Student: The target is UPF0102 protein ENS81_13935 from a Planctomycetota bacterium: MKLSAKARAAEDAAADFLRRRGYKIAQRNFATRLGEIDIVALDDAMVVFVEVKSRSADDFGAPEVAVDKAKRARLRRVAQLFLERHNLTDMPCRFDVIALTRAPSGEGWDIELFQDAF

The starting nanobody, numbered sequentially, is: QVQLQESGGGLVQPGGSLRLSCTASESMSRFLNMGWYRQISGKERELVARIYIFIPGTDYSDSVKGRFTITRDNTKNTVYLQMNSLKRGDTAVYYCNAIRGRNKILGDIWGQGTQVTVSS

The two are predicted to dock like this:
């Protein structure tokens, strides 16, 4: 799937933020027939699946960080496929959400990380 | 039961080099990471170096960066620690470690340790 320039910028910013917080990025845009995980990372010894949510400067308010029940179930199934592929099914894992809102200056992002969001 | 077998320790002069090896009794693909900790006499065990299995990546303690290098050979289920420019302060028992998940709980696997002594 092709990302727009705006979506790529938000995901790049998210990945950089996570690296500064000590995460190691394992993979971006892990796609399956069931769906896609935006970022897979390690936080110390924890496997973390990260959903990136962004809102442009033209939008009202902060991006919605809630992930509905159906999407959570789908993301868990996609995450299970990743774990199986890499022999990690016995490892603990976590789902994080990272929310990015265009900074008031129009350059950069206001970034908030919600660990263990669902 | 998974076992880790270390080798390569010994006595060396300051400035010298040693290479430690650690071989796992099962496939390395089942580990999150493998690495080395050391225990300097009178101190707590501390991380030296760690290598991740399913992604590229290593961690080094600040005290060994630039001097020590961790590598792996998946076909031999073995990790190596190349220790260069050894100092008297590197004298310690070096323990191989692996992190494995079991039933969604992280567990440490430890080797028996190998003595490294840096002395003239």

Tutor: Every structure and binding outcome here comes from computation rather than measurement.

Student: The binder's Lys104, in CDR3, hydrogen-bonds to the backbone of target Thr89 and Met91, while its own backbone pairs with Asp90. Does Lys104Met make a better or a worse predicted binder?

Tutor: A worse one, with no reliable pose. Methionine has similar reach but no amino group, so the likely cost is the side chain's hydrogen bonding. The starting design stays as the reference, our best so far.

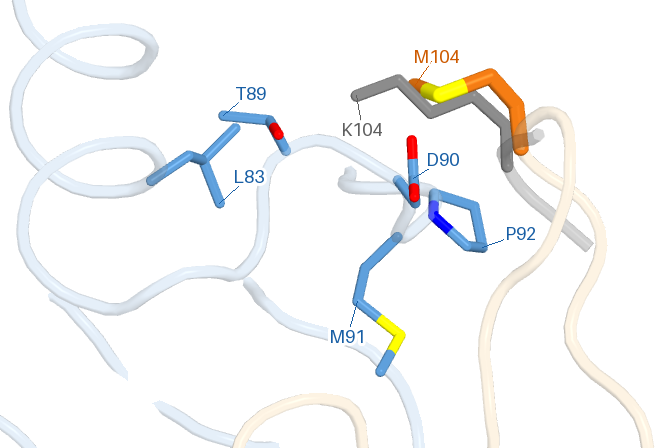
Lys104Met near target Thr89, Asp90 and Met91, with the old side chain gray, the new one orange and target residues blue. The close-ups each come from a single predicted structure, whose polar contacts are dashed; only those that persist from model to model count as bonds in the text.

Student: The binder's Phe54, in CDR2, rests against target Leu42, Phe82 and Leu88. Does Phe54Ile undermine what the reference does well?

Tutor: Yes, predicted binding weakens and the pose becomes uncertain. Isoleucine is hydrophobic too, but probably cannot span this patch of strand, helix and loop as a broad ring can.

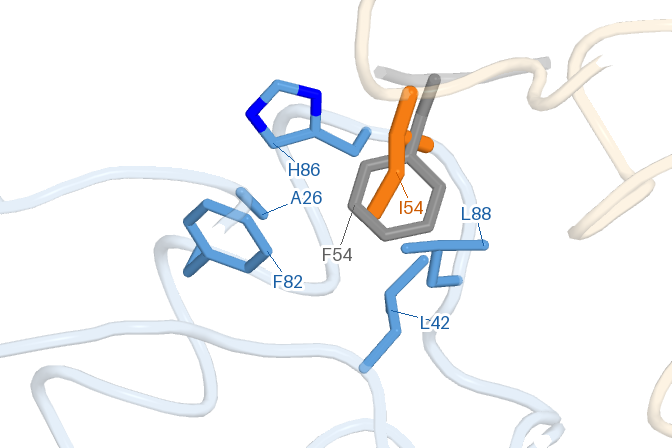
Phe54Ile with target Leu42, Phe82 and Leu88.

Student: Asp108, in the binder's CDR3, makes no lasting contact with the target. How does Asp108Glu change affinity?

Tutor: It is predicted to raise it. Glutamate keeps the charge and makes no lasting contact either, so the contacts don't explain the gain. This design becomes the reference.

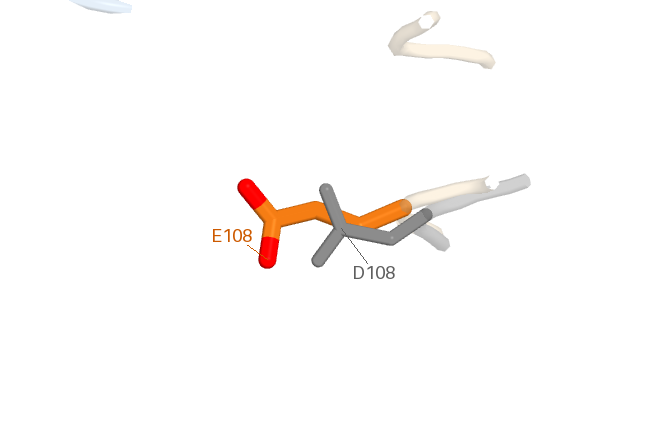
Asp108Glu, with no target residue near enough to draw.

Student: In this reference, the binder's Lys104 bonds to the backbones of target Thr89 and Asp90. Weaker or stronger with Lys104Gly?

Tutor: Much weaker in the prediction, with no dependable pose. Glycine can still make backbone bonds, but it gives up the side-chain link to Thr89 and adds flexibility, which this design apparently cannot absorb.

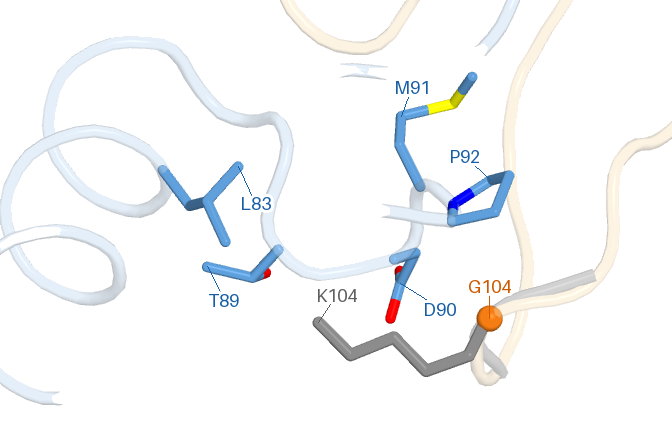
Lys104Gly with target Thr89, Asp90 and Met91.

Student: On the binder, Ser29 in CDR1 grazes target His86 and Asn87, Arg102 in CDR3 grazes Asp90, and Lys104 has those same bonds. How does Ser29Leu + Arg102Trp + Lys104Tyr bind compared with the reference?

Tutor: It is predicted to bind far more weakly, and its placement is unclear. Trading polar residues for bulky ones may suit the loop around target Asp90 poorly, but no single mutation can be blamed from this design.

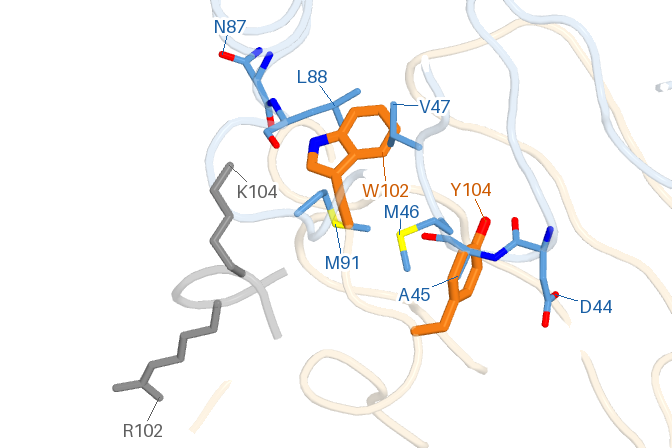
Arg102Trp and Lys104Tyr on the reference pose, with target Asn87, Leu88 and Met91.

Student: The binder's Ile105, in CDR3, only brushes target Asp90 and Pro92. Would Ile105Val be a gain or a loss?

Tutor: Neither, as predicted binding stays about level. Valine brushes the same residues and keeps the branching near the backbone, so the extra carbon seems dispensable. The reference retains Ile105.

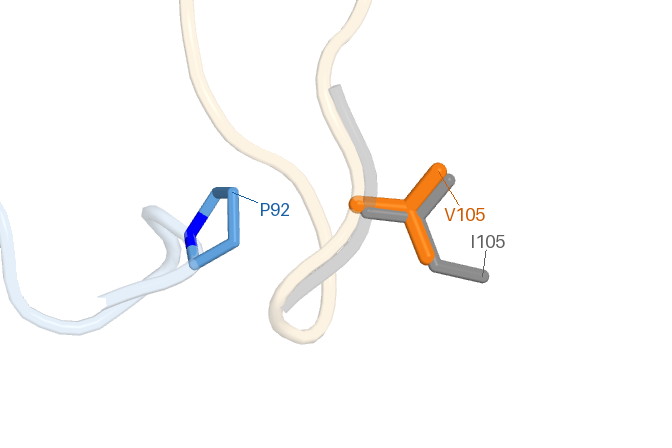
Ile105Val beside target Pro92.

Student: The binder's Leu32, in CDR1, sits against target Leu42, Ala45 and Met91. In CDR3, Ile99 lightly touches Ala45, and Gly101 skims Asp90 and Met91. Is Leu32Ile + Ile99Met + Gly101Ile a better or a worse binder?

Tutor: A far worse one by prediction, lacking a settled pose. All the new side chains are hydrophobic, so shape or crowding is a plausible problem, though their effects cannot be separated here.

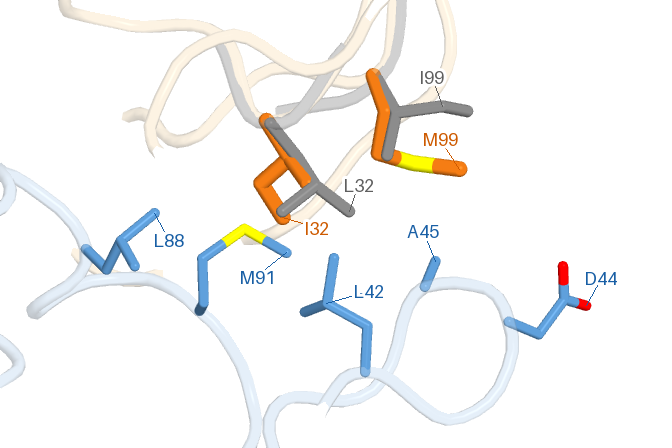
Leu32Ile and Ile99Met on the reference pose, with target Leu42, Ala45 and Met91.

Student: Does Ile99Asp alone, at that light contact with target Ala45, undermine the reference?

Tutor: Yes, severely, in the prediction, and no clear pose emerges. So small a contact hardly accounts for that. Perhaps isoleucine supports the base of CDR3, or a charge is unwelcome beside the nonpolar contacts.

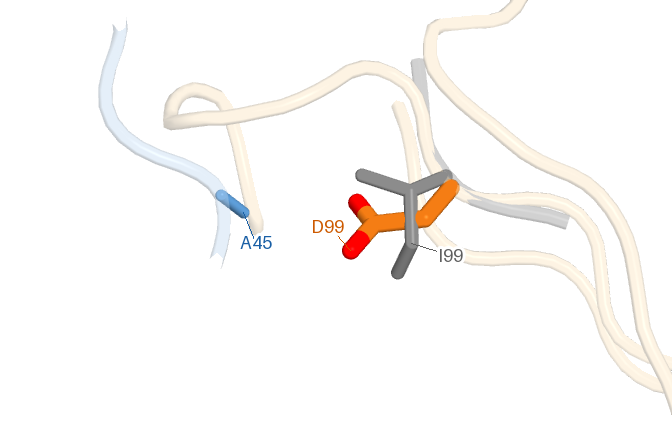
Ile99Asp on the reference pose, near target Ala45.

Student: The binder's Asp59, in CDR2, forms a salt bridge with target Lys24. How does Asp59Tyr change affinity?

Tutor: It probably lowers it sharply, and the modelled pose is unreliable. Neutral tyrosine cannot form the salt bridge, which may help fix CDR2 against the target's strand.

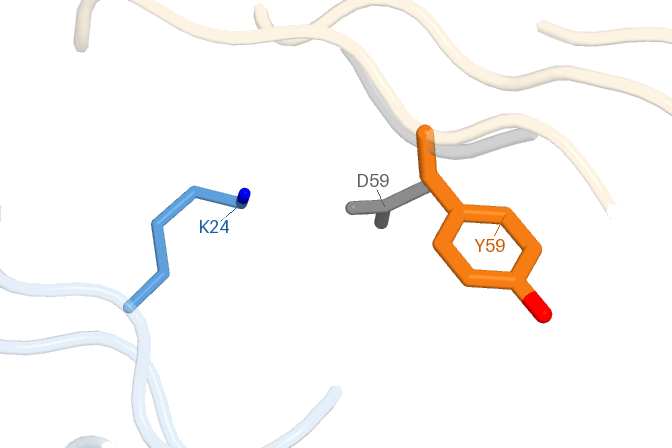
Asp59Tyr on the reference pose, near target Lys24.

Student: Besides Asp59's salt bridge and Gly101's glancing contacts, the binder's Asn103 in CDR3 just reaches target Asp90. Weaker or stronger with Asp59Gln + Gly101Phe + Asn103Ala?

Tutor: Predicted to be far weaker, with no convincing placement. Glutamine removes the charge facing target Lys24, and phenylalanine puts a ring where there was no side chain. Either could matter, and the alanine's part is unknown.

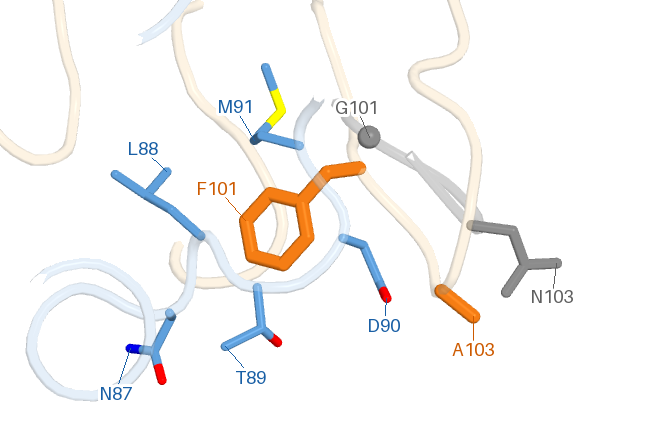
Gly101Phe and Asn103Ala on the reference pose, with target Leu88, Asp90 and Met91.

Student: Take the binder's Gly101 by itself, skimming target Asp90 and Met91. How does Gly101Gln compare with the reference?

Tutor: It is expected to bind much more weakly, without a well-defined pose. A light contact need not mean spare room. Glycine may let CDR3 lie close to the target, or bend in a way other residues resist.

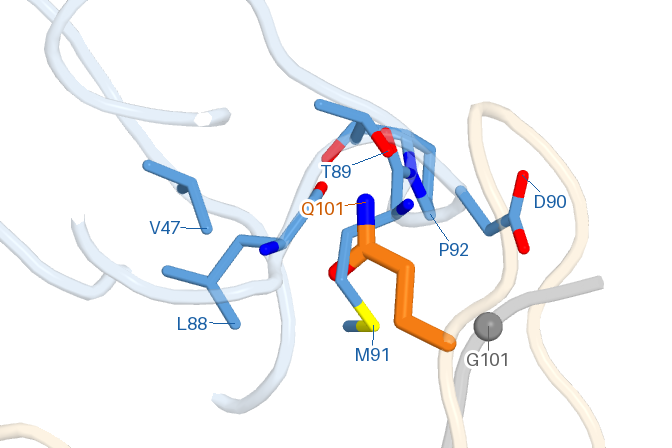
Gly101Gln on the reference pose, with target Leu88, Asp90 and Met91.

Student: Would Gly101Val, smaller and nonpolar at the same spot, be a gain or a loss?

Tutor: A large predicted loss, again leaving the pose in doubt. Since polar glutamine and nonpolar valine both fare badly, space or backbone shape is a likelier explanation than polarity.

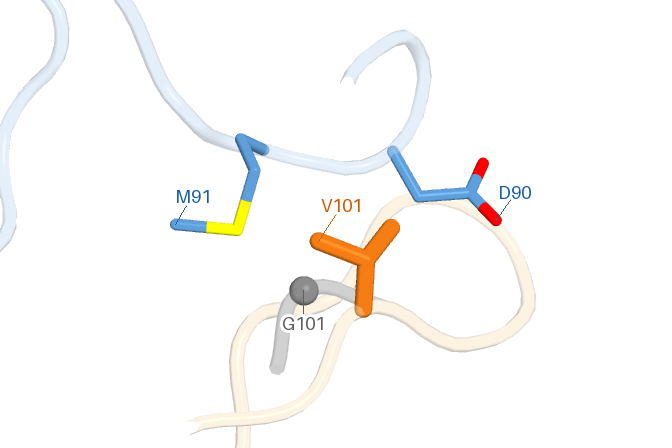
Gly101Val on the reference pose, with target Asp90 and Met91.

Student: The binder's Leu106, in CDR3, lies against target Ala45, Met91 and Pro92, while Ser29 and Ile99 have only their light contacts. Does Ser29Ile + Ile99Val + Leu106Asp make a better or a worse binder?

Tutor: A much worse one, as modelled, with no trustworthy pose. Aspartate would bring charge onto a nonpolar patch near the target's acidic Asp90. That makes it a reasonable suspect, but it is not tested alone.

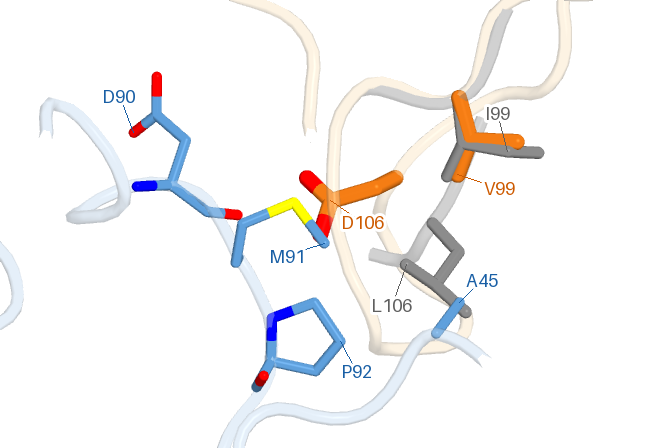
Leu106Asp and Ile99Val on the reference pose, with target Ala45, Met91 and Pro92.

Student: Back to the binder's Lys104 and its bonds to target Thr89 and Asp90. Does Lys104Tyr on its own undermine the reference?

Tutor: Yes, predicted binding falls steeply and the pose is unresolved. A rigid ring probably cannot reproduce lysine's reach to the target backbone. This mutation could by itself explain the loss in the earlier combination containing it.

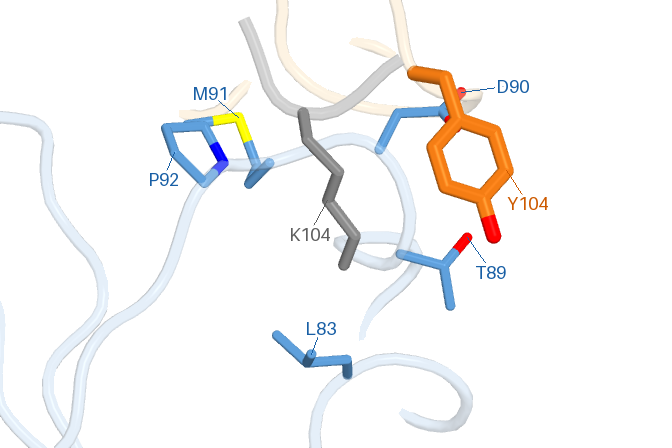
Lys104Tyr on the reference pose, with target Thr89, Asp90 and Met91.

Student: How does Ile105Gly change affinity, given that the binder's Ile105 only brushes target Asp90 and Pro92?

Tutor: It is predicted to lower it greatly, leaving no firm pose. Valine is tolerated here, which suggests that a branched side chain steadies CDR3 and that glycine leaves it too loose.

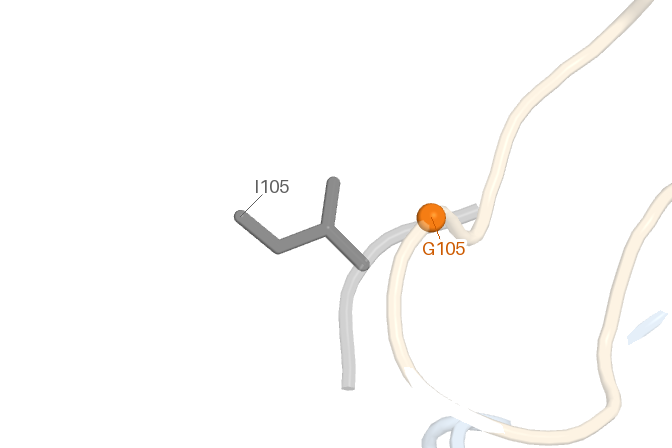
Ile105Gly on the reference pose, with no target residue near enough to draw.

Student: In the current reference, the binder's Phe54 contacts target Ala26, Leu42, Phe82, His86 and Leu88. Leu32 still meets Leu42, Ala45 and Met91, and Gly101 skims Asp90 and Met91. Weaker or stronger with Leu32Ile + Phe54Met + Gly101Arg?

Tutor: Far weaker by prediction, and the arrangement is uncertain. Losing the ring and replacing the glycine both echo earlier losses, so this says little about Leu32Ile itself.

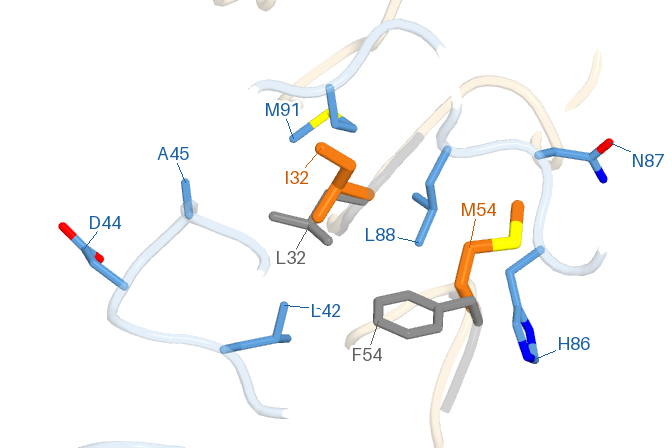
Phe54Met and Leu32Ile on the reference pose, with target Leu42, His86, Leu88 and Met91.

Student: The binder's Asp59 still pairs with target Lys24. How does Asp59Ser bind compared with the reference?

Tutor: Much more weakly, the prediction says, with no secure pose. Small serine fares as poorly as large tyrosine, pointing to the missing negative charge rather than crowding.

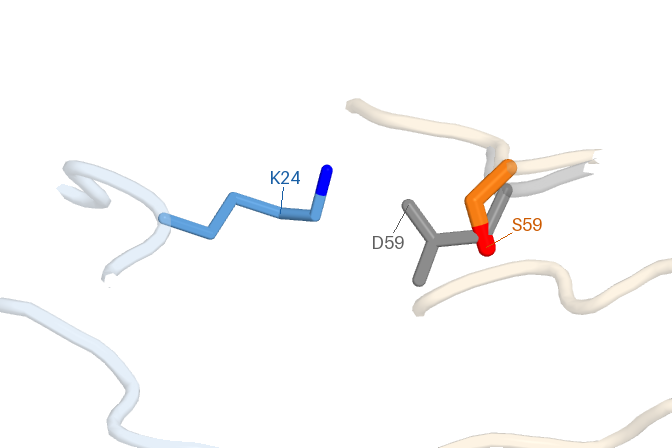
Asp59Ser on the reference pose, near target Lys24.

Student: Gly57, in the binder's CDR2, has no consistent contact with the target. Would Gly57Ser be a gain or a loss?

Tutor: A predicted gain. Serine hydrogen-bonds to target Lys24, giving it another polar partner alongside the binder's Asp59, which plausibly secures CDR2. This becomes the reference, carrying Asp108Glu and Gly57Ser.

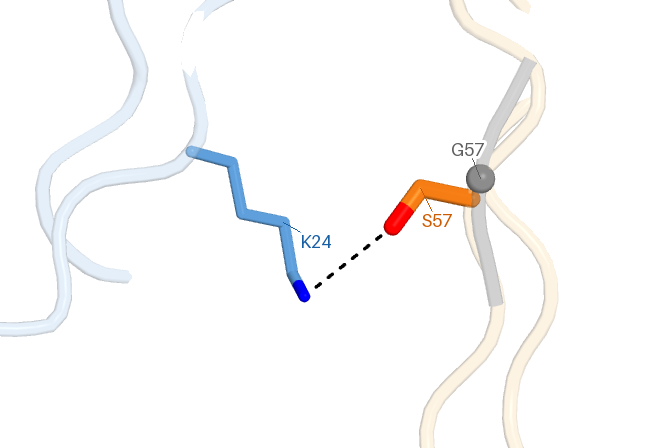
Gly57Ser beside target Lys24.

Student: The binder's Ile55, in CDR2, leans on target Lys24 and Ala26. Lys104 bonds to Thr89 and Asp90, and Leu106 covers Ala45, Met91 and Pro92. Is Ile55Met + Lys104Gly + Leu106Ala a better or a worse binder?

Tutor: A better one in the prediction, and the new reference. Met55 keeps the contacts with target Lys24 and Ala26. Gly104 loses the Thr89 bond but retains backbone pairing with Asp90, and Ala106 rests only on Pro92.

Lys104Gly alone was a large predicted loss in an earlier reference, so its effect seems to depend on its surroundings. Smaller side chains may let CDR3 settle differently, or Ser57 and Met55 may compensate. No single mutation can take the credit.

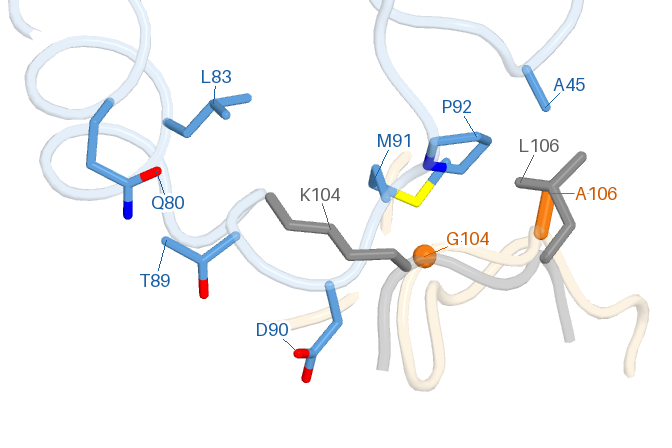
Lys104Gly and Leu106Ala with target Thr89, Asp90, Met91 and Pro92.

Student: Which design is best overall?

Tutor: That one, with Ile55Met + Gly57Ser + Lys104Gly + Leu106Ala + Asp108Glu. It is predicted to bind far better than the start, and its modelled interface is confident.

Its sequence is: QVQLQESGGGLVQPGGSLRLSCTASESMSRFLNMGWYRQISGKERELVARIYIFMPSTDYSDSVKGRFTITRDNTKNTVYLQMNSLKRGDTAVYYCNAIRGRNGIAGEIWGQGTQVTVSS

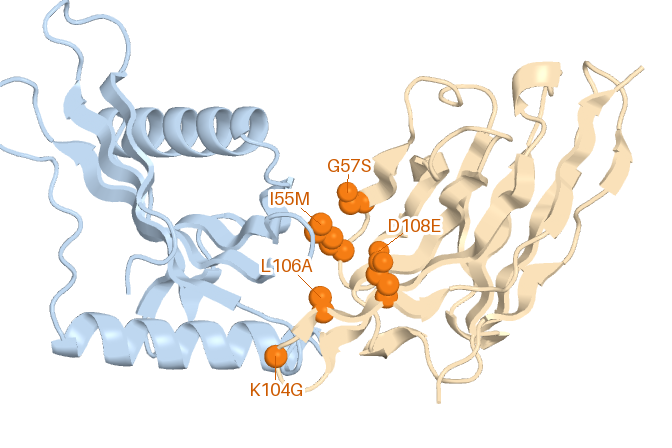
The final complex, with the target pale blue, the binder pale orange and side chains that differ from the start as orange spheres.

Student: What does this target want from a binder?

Tutor: The predictions favor a hydrophobic center with polar anchors. The binder's Leu32, Tyr52 and Phe54 gather around target Leu42, with the Phe54 ring extending to Phe82, His86 and Leu88. Keep that ring; Leu32 and Tyr52 are never tested alone. Around target Lys24, the favored set is a negative charge at binder position 59, a small hydrogen-bonding residue at 57 and a nonpolar side chain at 55.

In the final model, target Asp90 forms a salt bridge with the binder's Arg30 and backbone hydrogen bonds with Arg102 and Gly104, while Ala106 meets target Pro92. CDR3 does best with glycine at 101, isoleucine or valine at 105, and glutamate at 108, for reasons direct contacts do not fully show.

The predictions argue against neutralizing Asp59, adding a side chain at 101, placing aspartate at 99 or glycine at 105, and replacing Lys104 in isolation. Glycine at 104 is favored only in the company of the other final mutations.